Scientist: This site on a TNase-like domain-containing protein from Pseudomonadota mixes tyrosine rings and aliphatic side chains with charged groups. How does a 70-residue helical minibinder cover the greasy parts while satisfying the polar ones?

The target sequence is: MGPKQKYPRQMLGFFSGLLGILLATTGMSSSAGCPCNYTPAKLIEVIAADTLLLQVANVEETVKVSGIRVPRLESHRVLGEAWCEAEGEKALQALDYARTLLMKASEISIDETERLASGDLLAVVYIDNVSFGQELLYKYLAIETDDTPNWCP

The starting binder is: SLYERLAAAYDRAYRNRDRELLREAMKAYSRYAMEVRSLPGGEEAEQGLENLKEYRKKLKELRDELRRQQ

Modelled complex:
């Protein structure tokens, strides 16, 4: 019955020692046969805290970060919607933080993609296996999509 | 399992009302979400999606509570 030896003779040309070495020599393959949904991406530009220009499969895509709303830069105001200077100041903070996170990331990927009518992608964005949108939520630089904006006094 | 790690990280953050523990729970959420989205579908995947809904709400509520205490 399955004995639980962690470092026995399996180093002897079996899998445990060879697995470690072989994984190092095969490079970045993280899992064989995994039906992975994540698409690698490269940062081109941070347009807004929730709006990224990414290279995805050799195509430049404008990606909106799924599940969040961010304060709007003055240049991104929508006619007929309330906006204030405090929202703009928060938007600059969110943009700066977003740039910091994305420029430091070793890996960027997207998942749960949807093509919007505008032609943009809506996606969950991951940086080093952590949700980028959740990092903004953690810092109170974003709110969940269905929350009421509270940027203005 | 990643689900059990998420639940434990949340419980620690909740018991201690600690922002750094909250951040760790949010990271555990992301790792579990990546696992659930990689499942081929079926009952396990559906249960995983329901667990993610539950913990997204829990994490939001704790995050909001901690903001009010700051």
């Amino acid at each position: 019955m399955g004995p639980k030896q962690k470092y026995p003779r399996q180093m002897l040309g079996f899998f445990s020692g060879l697995l470690g070495i072989l994984l190092a020599t095969t490079g970045m393959s993280s899992s064989a046969g995994c039906p992975c949904n994540y698409t690698p991406a490269k940062l081109i530009e941070v347009i807004a805290a929730d709006t990224l220009l990414l290279q995805v499969a050799n195509v430049e895509e404008t990606v909106k970060v799924s599940g969040i709303r961010v304060p709007r830069l003055e240049s991104h105001r929508v006619l007929g919607e309330a906006w204030c200077e405090a929202e703009g100041e928060k938007a600059l903070q969110a943009l700066d933080y977003a740039r910091t996170l994305l420029m430091k990331a070793s890996e960027i990927s997207i998942d749960e993609t949807e093509r919007l009518a505008s032609g943009d992608l809506l996606a969950v964005v991951y940086i080093d296996n952590v949700s980028f949108g959740q990092e903004l939520l953690y810092k109170y630089l974003a709110i969940e999509t269905d929350d009421t904006p509270n940027w203005c006094p | 399992s990643l689900y059990e790690r998420l639940a434990a990280a949340y419980d620690r953050a909740y018991r201690n009302r600690d922002r750094e523990l909250l951040r760790e729970a949010m990271k555990a959420y992301s790792r579990y979400a990546m696992e659930v989205r990689s499942l081929p579908g079926g009952e396990e995947a559906e249960q995983g999606l329901e667990n993610l809904k539950e913990y997204r709400k829990k994490l939001k509520e704790l995050r909001d509570e901690l903001r009010r205490q700051q």

Colleague: Its second helix lies along the target's Tyr38, Val130, Gln134, Glu135 and Tyr138, while its third reaches Tyr140, Glu144 and Asp147. All structures and binding outcomes here are computer predictions, not measurements. Each trial makes replacements in the parent, the best binder so far, and is compared with it.

Scientist: What is your estimate for Met34Leu + Arg37Val: stronger, weaker or unchanged binding?

Colleague: Weaker, by this estimate. Leu34 still rests against the target's Tyr38, Tyr126 and Asn129, but loses methionine's backbone hydrogen bond to Tyr38. Val37 gives up arginine's salt bridge to the target's Glu112 and its backbone hydrogen bond to Asn37, and the binder shifts. Those polar losses may explain the result, though the two replacements cannot be judged separately.

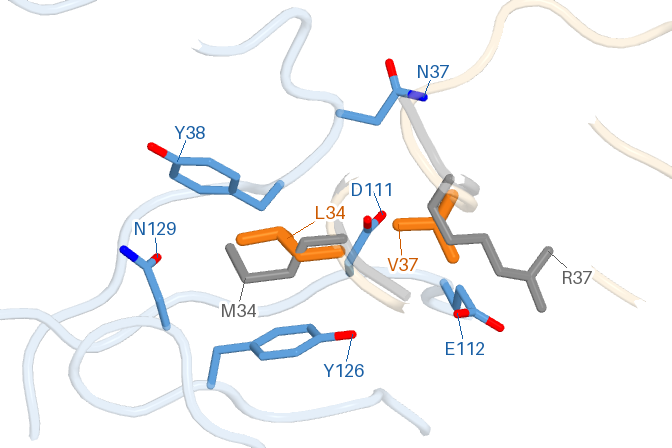
Met34Leu + Arg37Val near the target's Tyr38, Glu112 and Tyr126, with old side chains gray, new ones orange and target residues blue. Here and below, any dashes link polar atoms that lie close in one sampled model; the text goes by what most predictions agree on, which may be fewer bonds.

Scientist: After Arg56Phe, how well does the binder bind?

Colleague: Probably far less well. Arg56, in the third helix, only grazes the target's Glu144, yet the variant has no reliable placement. So light a contact hardly explains this, although an aromatic ring may suit that acidic neighborhood less than a positive charge does.

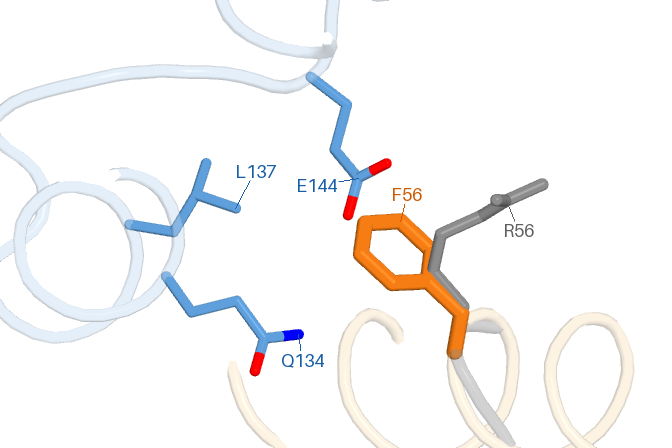
Arg56Phe laid onto the parent's pose, with the target's Gln134, Leu137 and Glu144.

Scientist: Does Arg19Leu strengthen binding?

Colleague: No, predicted binding gets much weaker. In the second helix, Arg19 lies against the target's Tyr138, hydrogen bonds to it through the binder's backbone, and also hydrogen bonds to Tyr140. Leu19 makes neither bond and merely brushes Tyr138. The binder's Arg37 gains a salt bridge to the target's Asp111, apparently too little compensation.

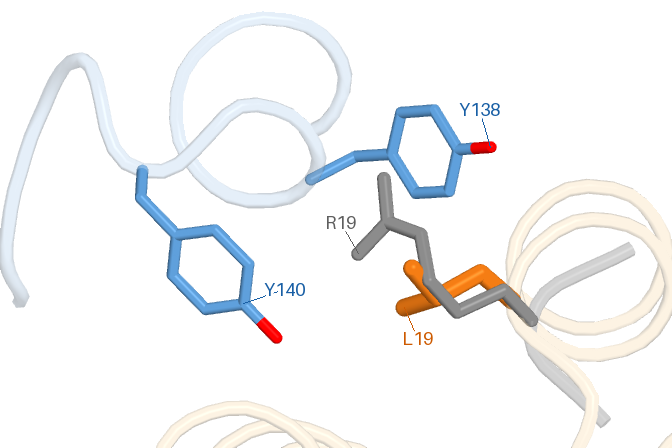
Arg19Leu beside the target's Tyr138 and Tyr140.

Scientist: Does Arg19Asn help or hurt?

Colleague: It hurts, in the prediction, though less than leucine. Asn19 loses the packing on the target's Tyr138 and the bond to Tyr140, and the binder's Arg37 again pairs with Asp111. However, the backbone hydrogen bond to Tyr138 survives, which may be what limits the damage.

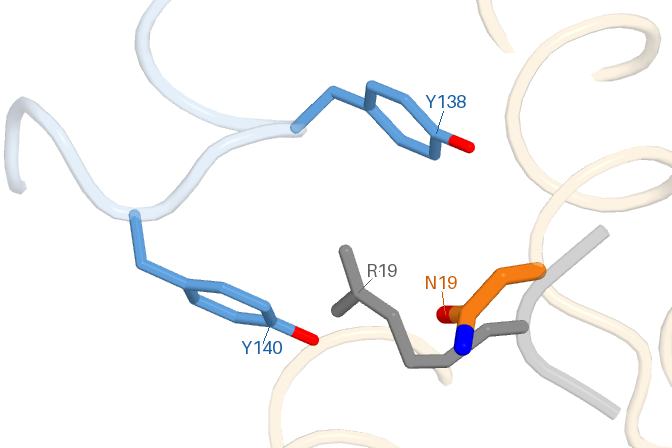
Arg19Asn beside the target's Tyr138 and Tyr140.

Scientist: Would you expect Arg23Glu to strengthen, weaken or preserve binding?

Colleague: Weaken it greatly, by this estimate. Arg23, one helical turn further on, forms a salt bridge with the target's Glu135 and leans on Tyr138. With glutamate, no dependable complex emerges. Presumably both contacts suffer, and the acid adds repulsion where there was attraction.

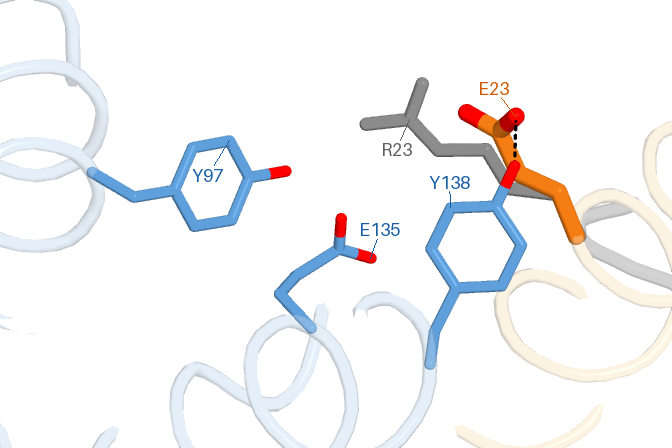
Arg23Glu near the target's Tyr97, Glu135 and Tyr138.

Scientist: How well does it bind with Met26Gly + Leu66Ile?

Colleague: Probably much less well. Met26 covers the target's Gln134 and Tyr138, whereas glycine scarcely reaches Tyr138. The binder's Arg19 also loses its hold on Tyr138 and trades its hydrogen bond to Tyr140 for packing. Binder position 66 only skims Tyr140 with either side chain. I suspect the missing methionine bulk, but the pair leaves that unproven.

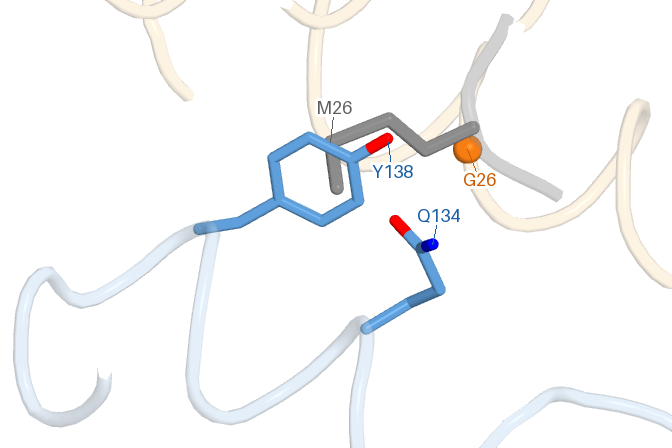
Met26Gly beside the target's Gln134 and Tyr138.

Scientist: Is binding stronger with Arg19Ile + Arg67Lys?

Colleague: No, it is predicted to be far weaker. Besides Arg19's tyrosine contacts, this puts at risk Arg67's packing and backbone hydrogen bond with the target's Tyr140. Lysine keeps the charge but lacks arginine's flat guanidinium group, which suits aromatic rings. With no trustworthy pose, I cannot divide the blame.

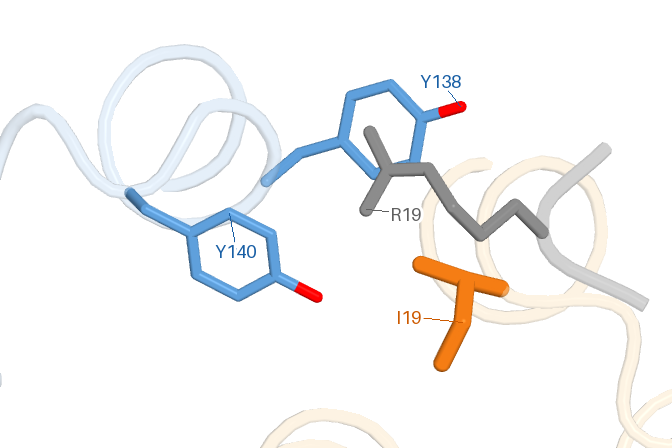
Arg19Ile laid onto the parent's pose, with the target's Tyr138 and Tyr140.

Scientist: And Tyr29Lys + Arg67Met, help or hurt?

Colleague: They hurt badly, as modelled. The binder's Tyr29 rests on the target's Gln134, and lysine swaps that broad ring for a flexible, charged chain. Met67 would remove a positive charge near the target's Lys90, but might fit Tyr140 less well. The variant finds no convincing position, and either replacement could be responsible.

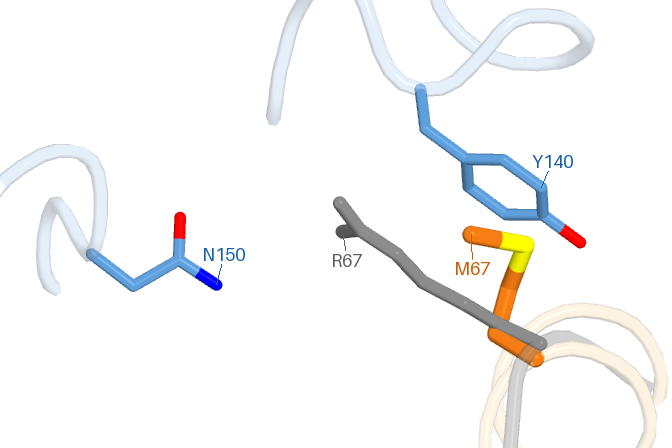
Arg67Met laid onto the parent's pose, with the target's Tyr140 and Asn150.

Scientist: What is your best estimate for Arg67Pro?

Colleague: It weakens binding, by this estimate. The like-charge approach to the target's Lys90 disappears, but so do the packing and backbone bond with Tyr140, which proline hardly touches. The binder's Tyr29 also comes off Gln134. Covering Tyr140 seems to matter more than relieving repulsion, and proline may also distort the end of the third helix.

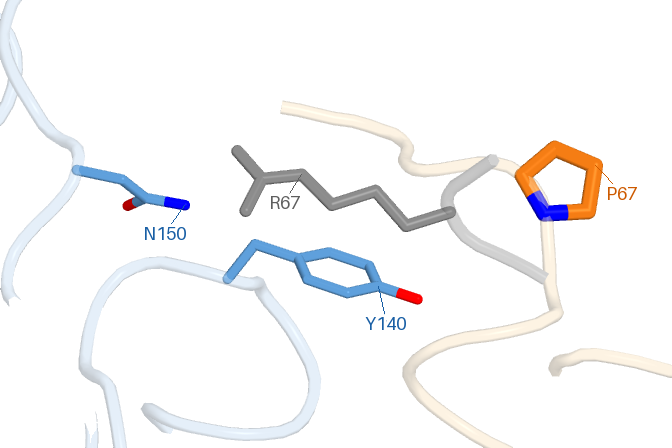
Arg67Pro near the target's Tyr140 and Asn150.

Scientist: After Arg23Ser, how well does it bind?

Colleague: Probably far less well, with no settled pose. Serine brings no negative charge, so repulsion alone is unlikely to explain the results at this position. It looks as though the binder needs arginine's reach and charge to pair with the target's Glu135 while lying on Tyr138.

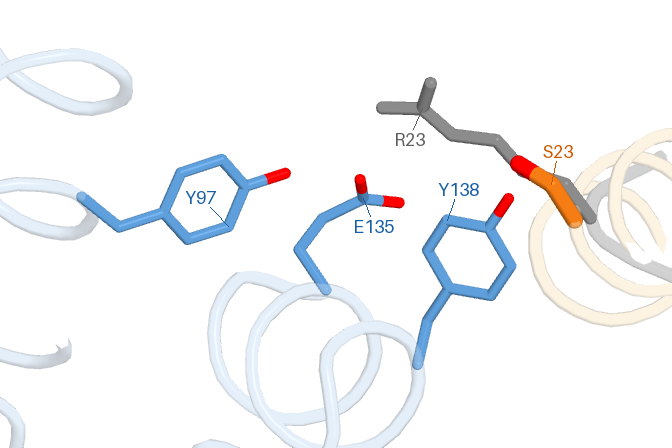
Arg23Ser near the target's Tyr97, Glu135 and Tyr138.

Scientist: Does Met26Ser strengthen binding?

Colleague: No, computed binding gets much weaker, and the binder's placement becomes uncertain. Serine is too short and polar to reproduce methionine's packing on the target's Gln134 and Tyr138. This replacement comes alone, so it supports the inference that the position needs nonpolar bulk.

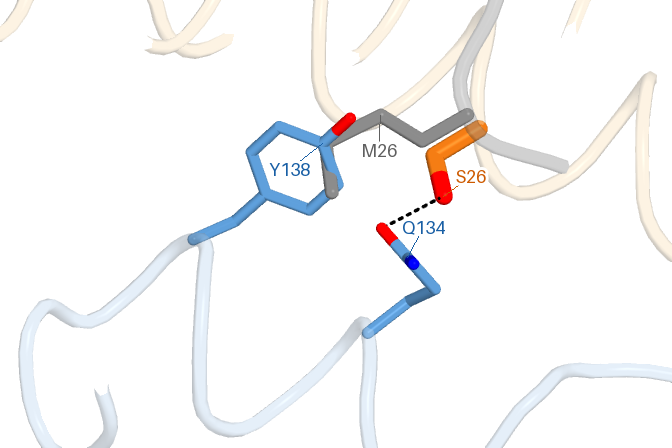
Met26Ser beside the target's Gln134 and Tyr138.

Scientist: Does Arg19Pro + Lys27Arg help or hurt?

Colleague: It helps greatly, in the prediction, and becomes the parent. Pro19 sheds arginine's side-chain contacts but keeps the backbone hydrogen bond to the target's Tyr138. Proline is often tolerated near a helix's beginning, as here. Arg27 retains lysine's packing on the target's Val130 and adds a salt bridge to Glu135.

Elsewhere, the binder's Arg23 gains a hydrogen bond to Tyr97, while approaching the like-charged Lys139, and its Arg37 pairs with Asp111. A second arginine on Glu135 is a plausible reason for the gain, but neither replacement is tested alone.

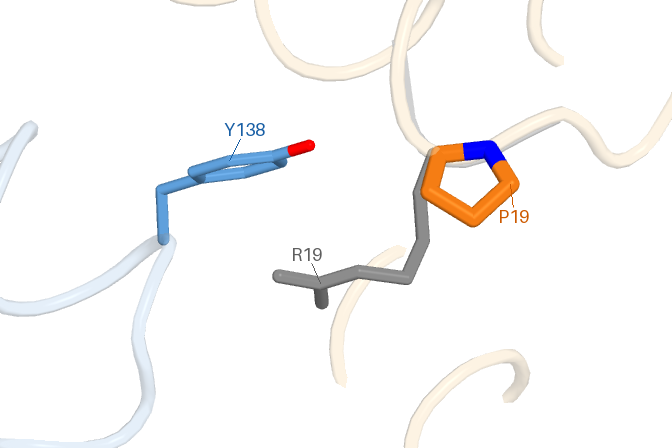
Arg19Pro beside the target's Tyr138, with the old binder laid onto the new pose.

Scientist: Would Pro40Ile + Leu49Ile strengthen, weaken or preserve binding?

Colleague: Weaken it sharply, by this estimate, leaving no credible pose. Neither the binder's Pro40, in a loop, nor its Leu49, in the third helix, steadily touches the target, so contacts offer no explanation. The replacements may disturb the binder's own shape.

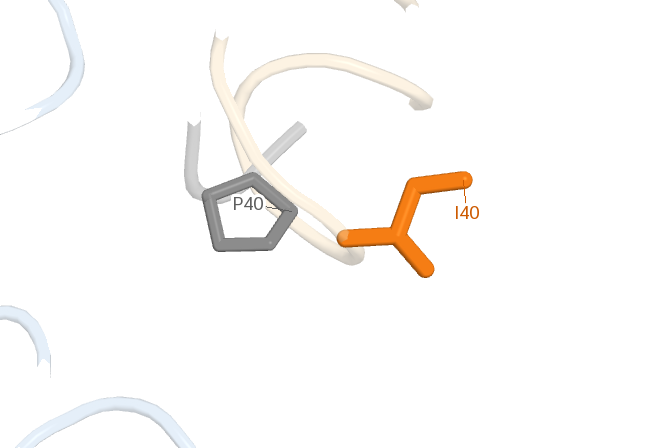
Pro40Ile laid onto the parent's pose, with no target residue close enough to draw.

Scientist: How well does the binder bind after Ala33Glu?

Colleague: Probably better, and this becomes the parent. Ala33, in the second helix, sits just at the edge of the target's Tyr38 and Tyr126. Glutamate reaches far enough to hydrogen bond with Tyr126, whose hydroxyl is a natural partner for a carboxylate. The pose shifts, bringing the binder's Met26 onto Leu137 and its Arg56 onto Glu144, while Arg37 stops packing on Glu112. The gain may reflect both the bond and this reseating.

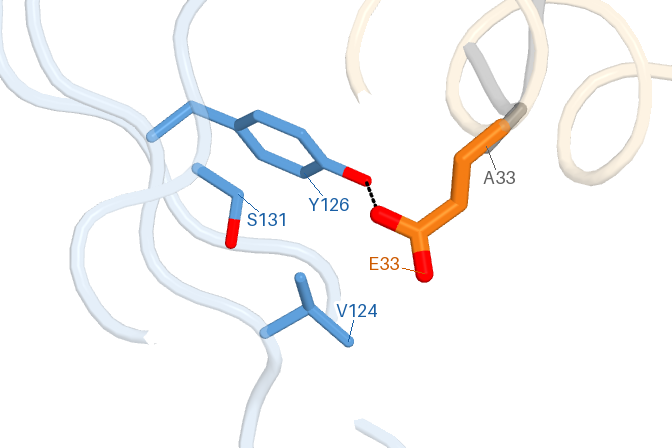
Ala33Glu near the target's Val124, Tyr126 and Ser131.

Scientist: Does Met26Arg + Arg63Tyr make binding stronger?

Colleague: No, it is expected to be much weaker, and no clear binding arrangement remains. Met26 now lies against the target's Gln134, Leu137 and Tyr138, a largely nonpolar patch likely to suit a charge poorly. The binder's Arg63 packs and hydrogen bonds with both Leu137 and Tyr140, and forms a salt bridge to Glu144 that tyrosine cannot make. Either loss might suffice.

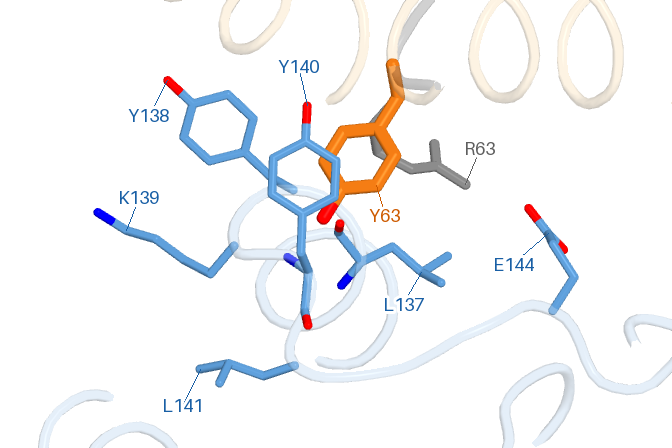
Arg63Tyr laid onto the parent's pose, with the target's Leu137, Tyr140 and Glu144.

Scientist: Does Arg56Gly + Lys60Ala help or hurt?

Colleague: It hurts severely, as predicted, and the docking becomes unreliable. In the parent, both residues lie against the target's Glu144, with Arg56 forming a salt bridge to it and Lys60 another to Asp147. Glycine and alanine offer neither charge nor reach, and glycine may loosen the helix. Their separate costs are unknown.

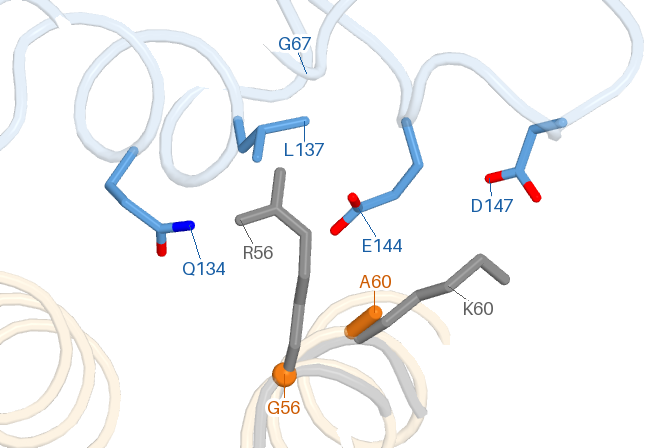
Arg56Gly + Lys60Ala laid onto the parent's pose, with the target's Leu137, Glu144 and Asp147.

Scientist: Which design is best overall?

Colleague: The one carrying Arg19Pro + Lys27Arg + Ala33Glu. Its interface is modelled with confidence, and it is predicted to bind far better than the start.

Its sequence is: SLYERLAAAYDRAYRNRDPELLREAMRAYSRYEMEVRSLPGGEEAEQGLENLKEYRKKLKELRDELRRQQ

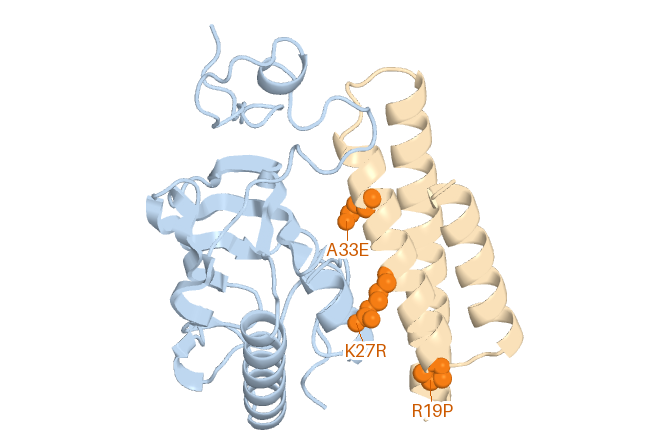
The final complex, with the target pale blue, the binder pale orange and side chains that differ from the start as orange spheres.

Scientist: So what does this target want from a binder?

Colleague: The predictions favor a packed center flanked by long, charged side chains. On the binder's second helix, Leu22 and Met26 cover the target's Tyr138, with Met26 also reaching Gln134 and Leu137. Arg23 and Arg27 pair with the target's Glu135, and Glu33 accepts a hydrogen bond from Tyr126. Further along, the binder's Met34 rests on Tyr38 and its Arg37 meets Asp111. At binder position 19, the backbone bond to Tyr138 seems more useful than nonpolar bulk.

On the third helix, they favor positive residues at 56, 60 and 63, facing the target's Glu144 and Asp147, and Arg67 against Tyr140, although the evidence for 60 and 63 comes only from paired replacements. They disfavor shrinking the binder's Met26, removing or reversing Arg23's charge, putting leucine at 19, phenylalanine at 56 or proline at 67, and treating residues away from the interface as free to change.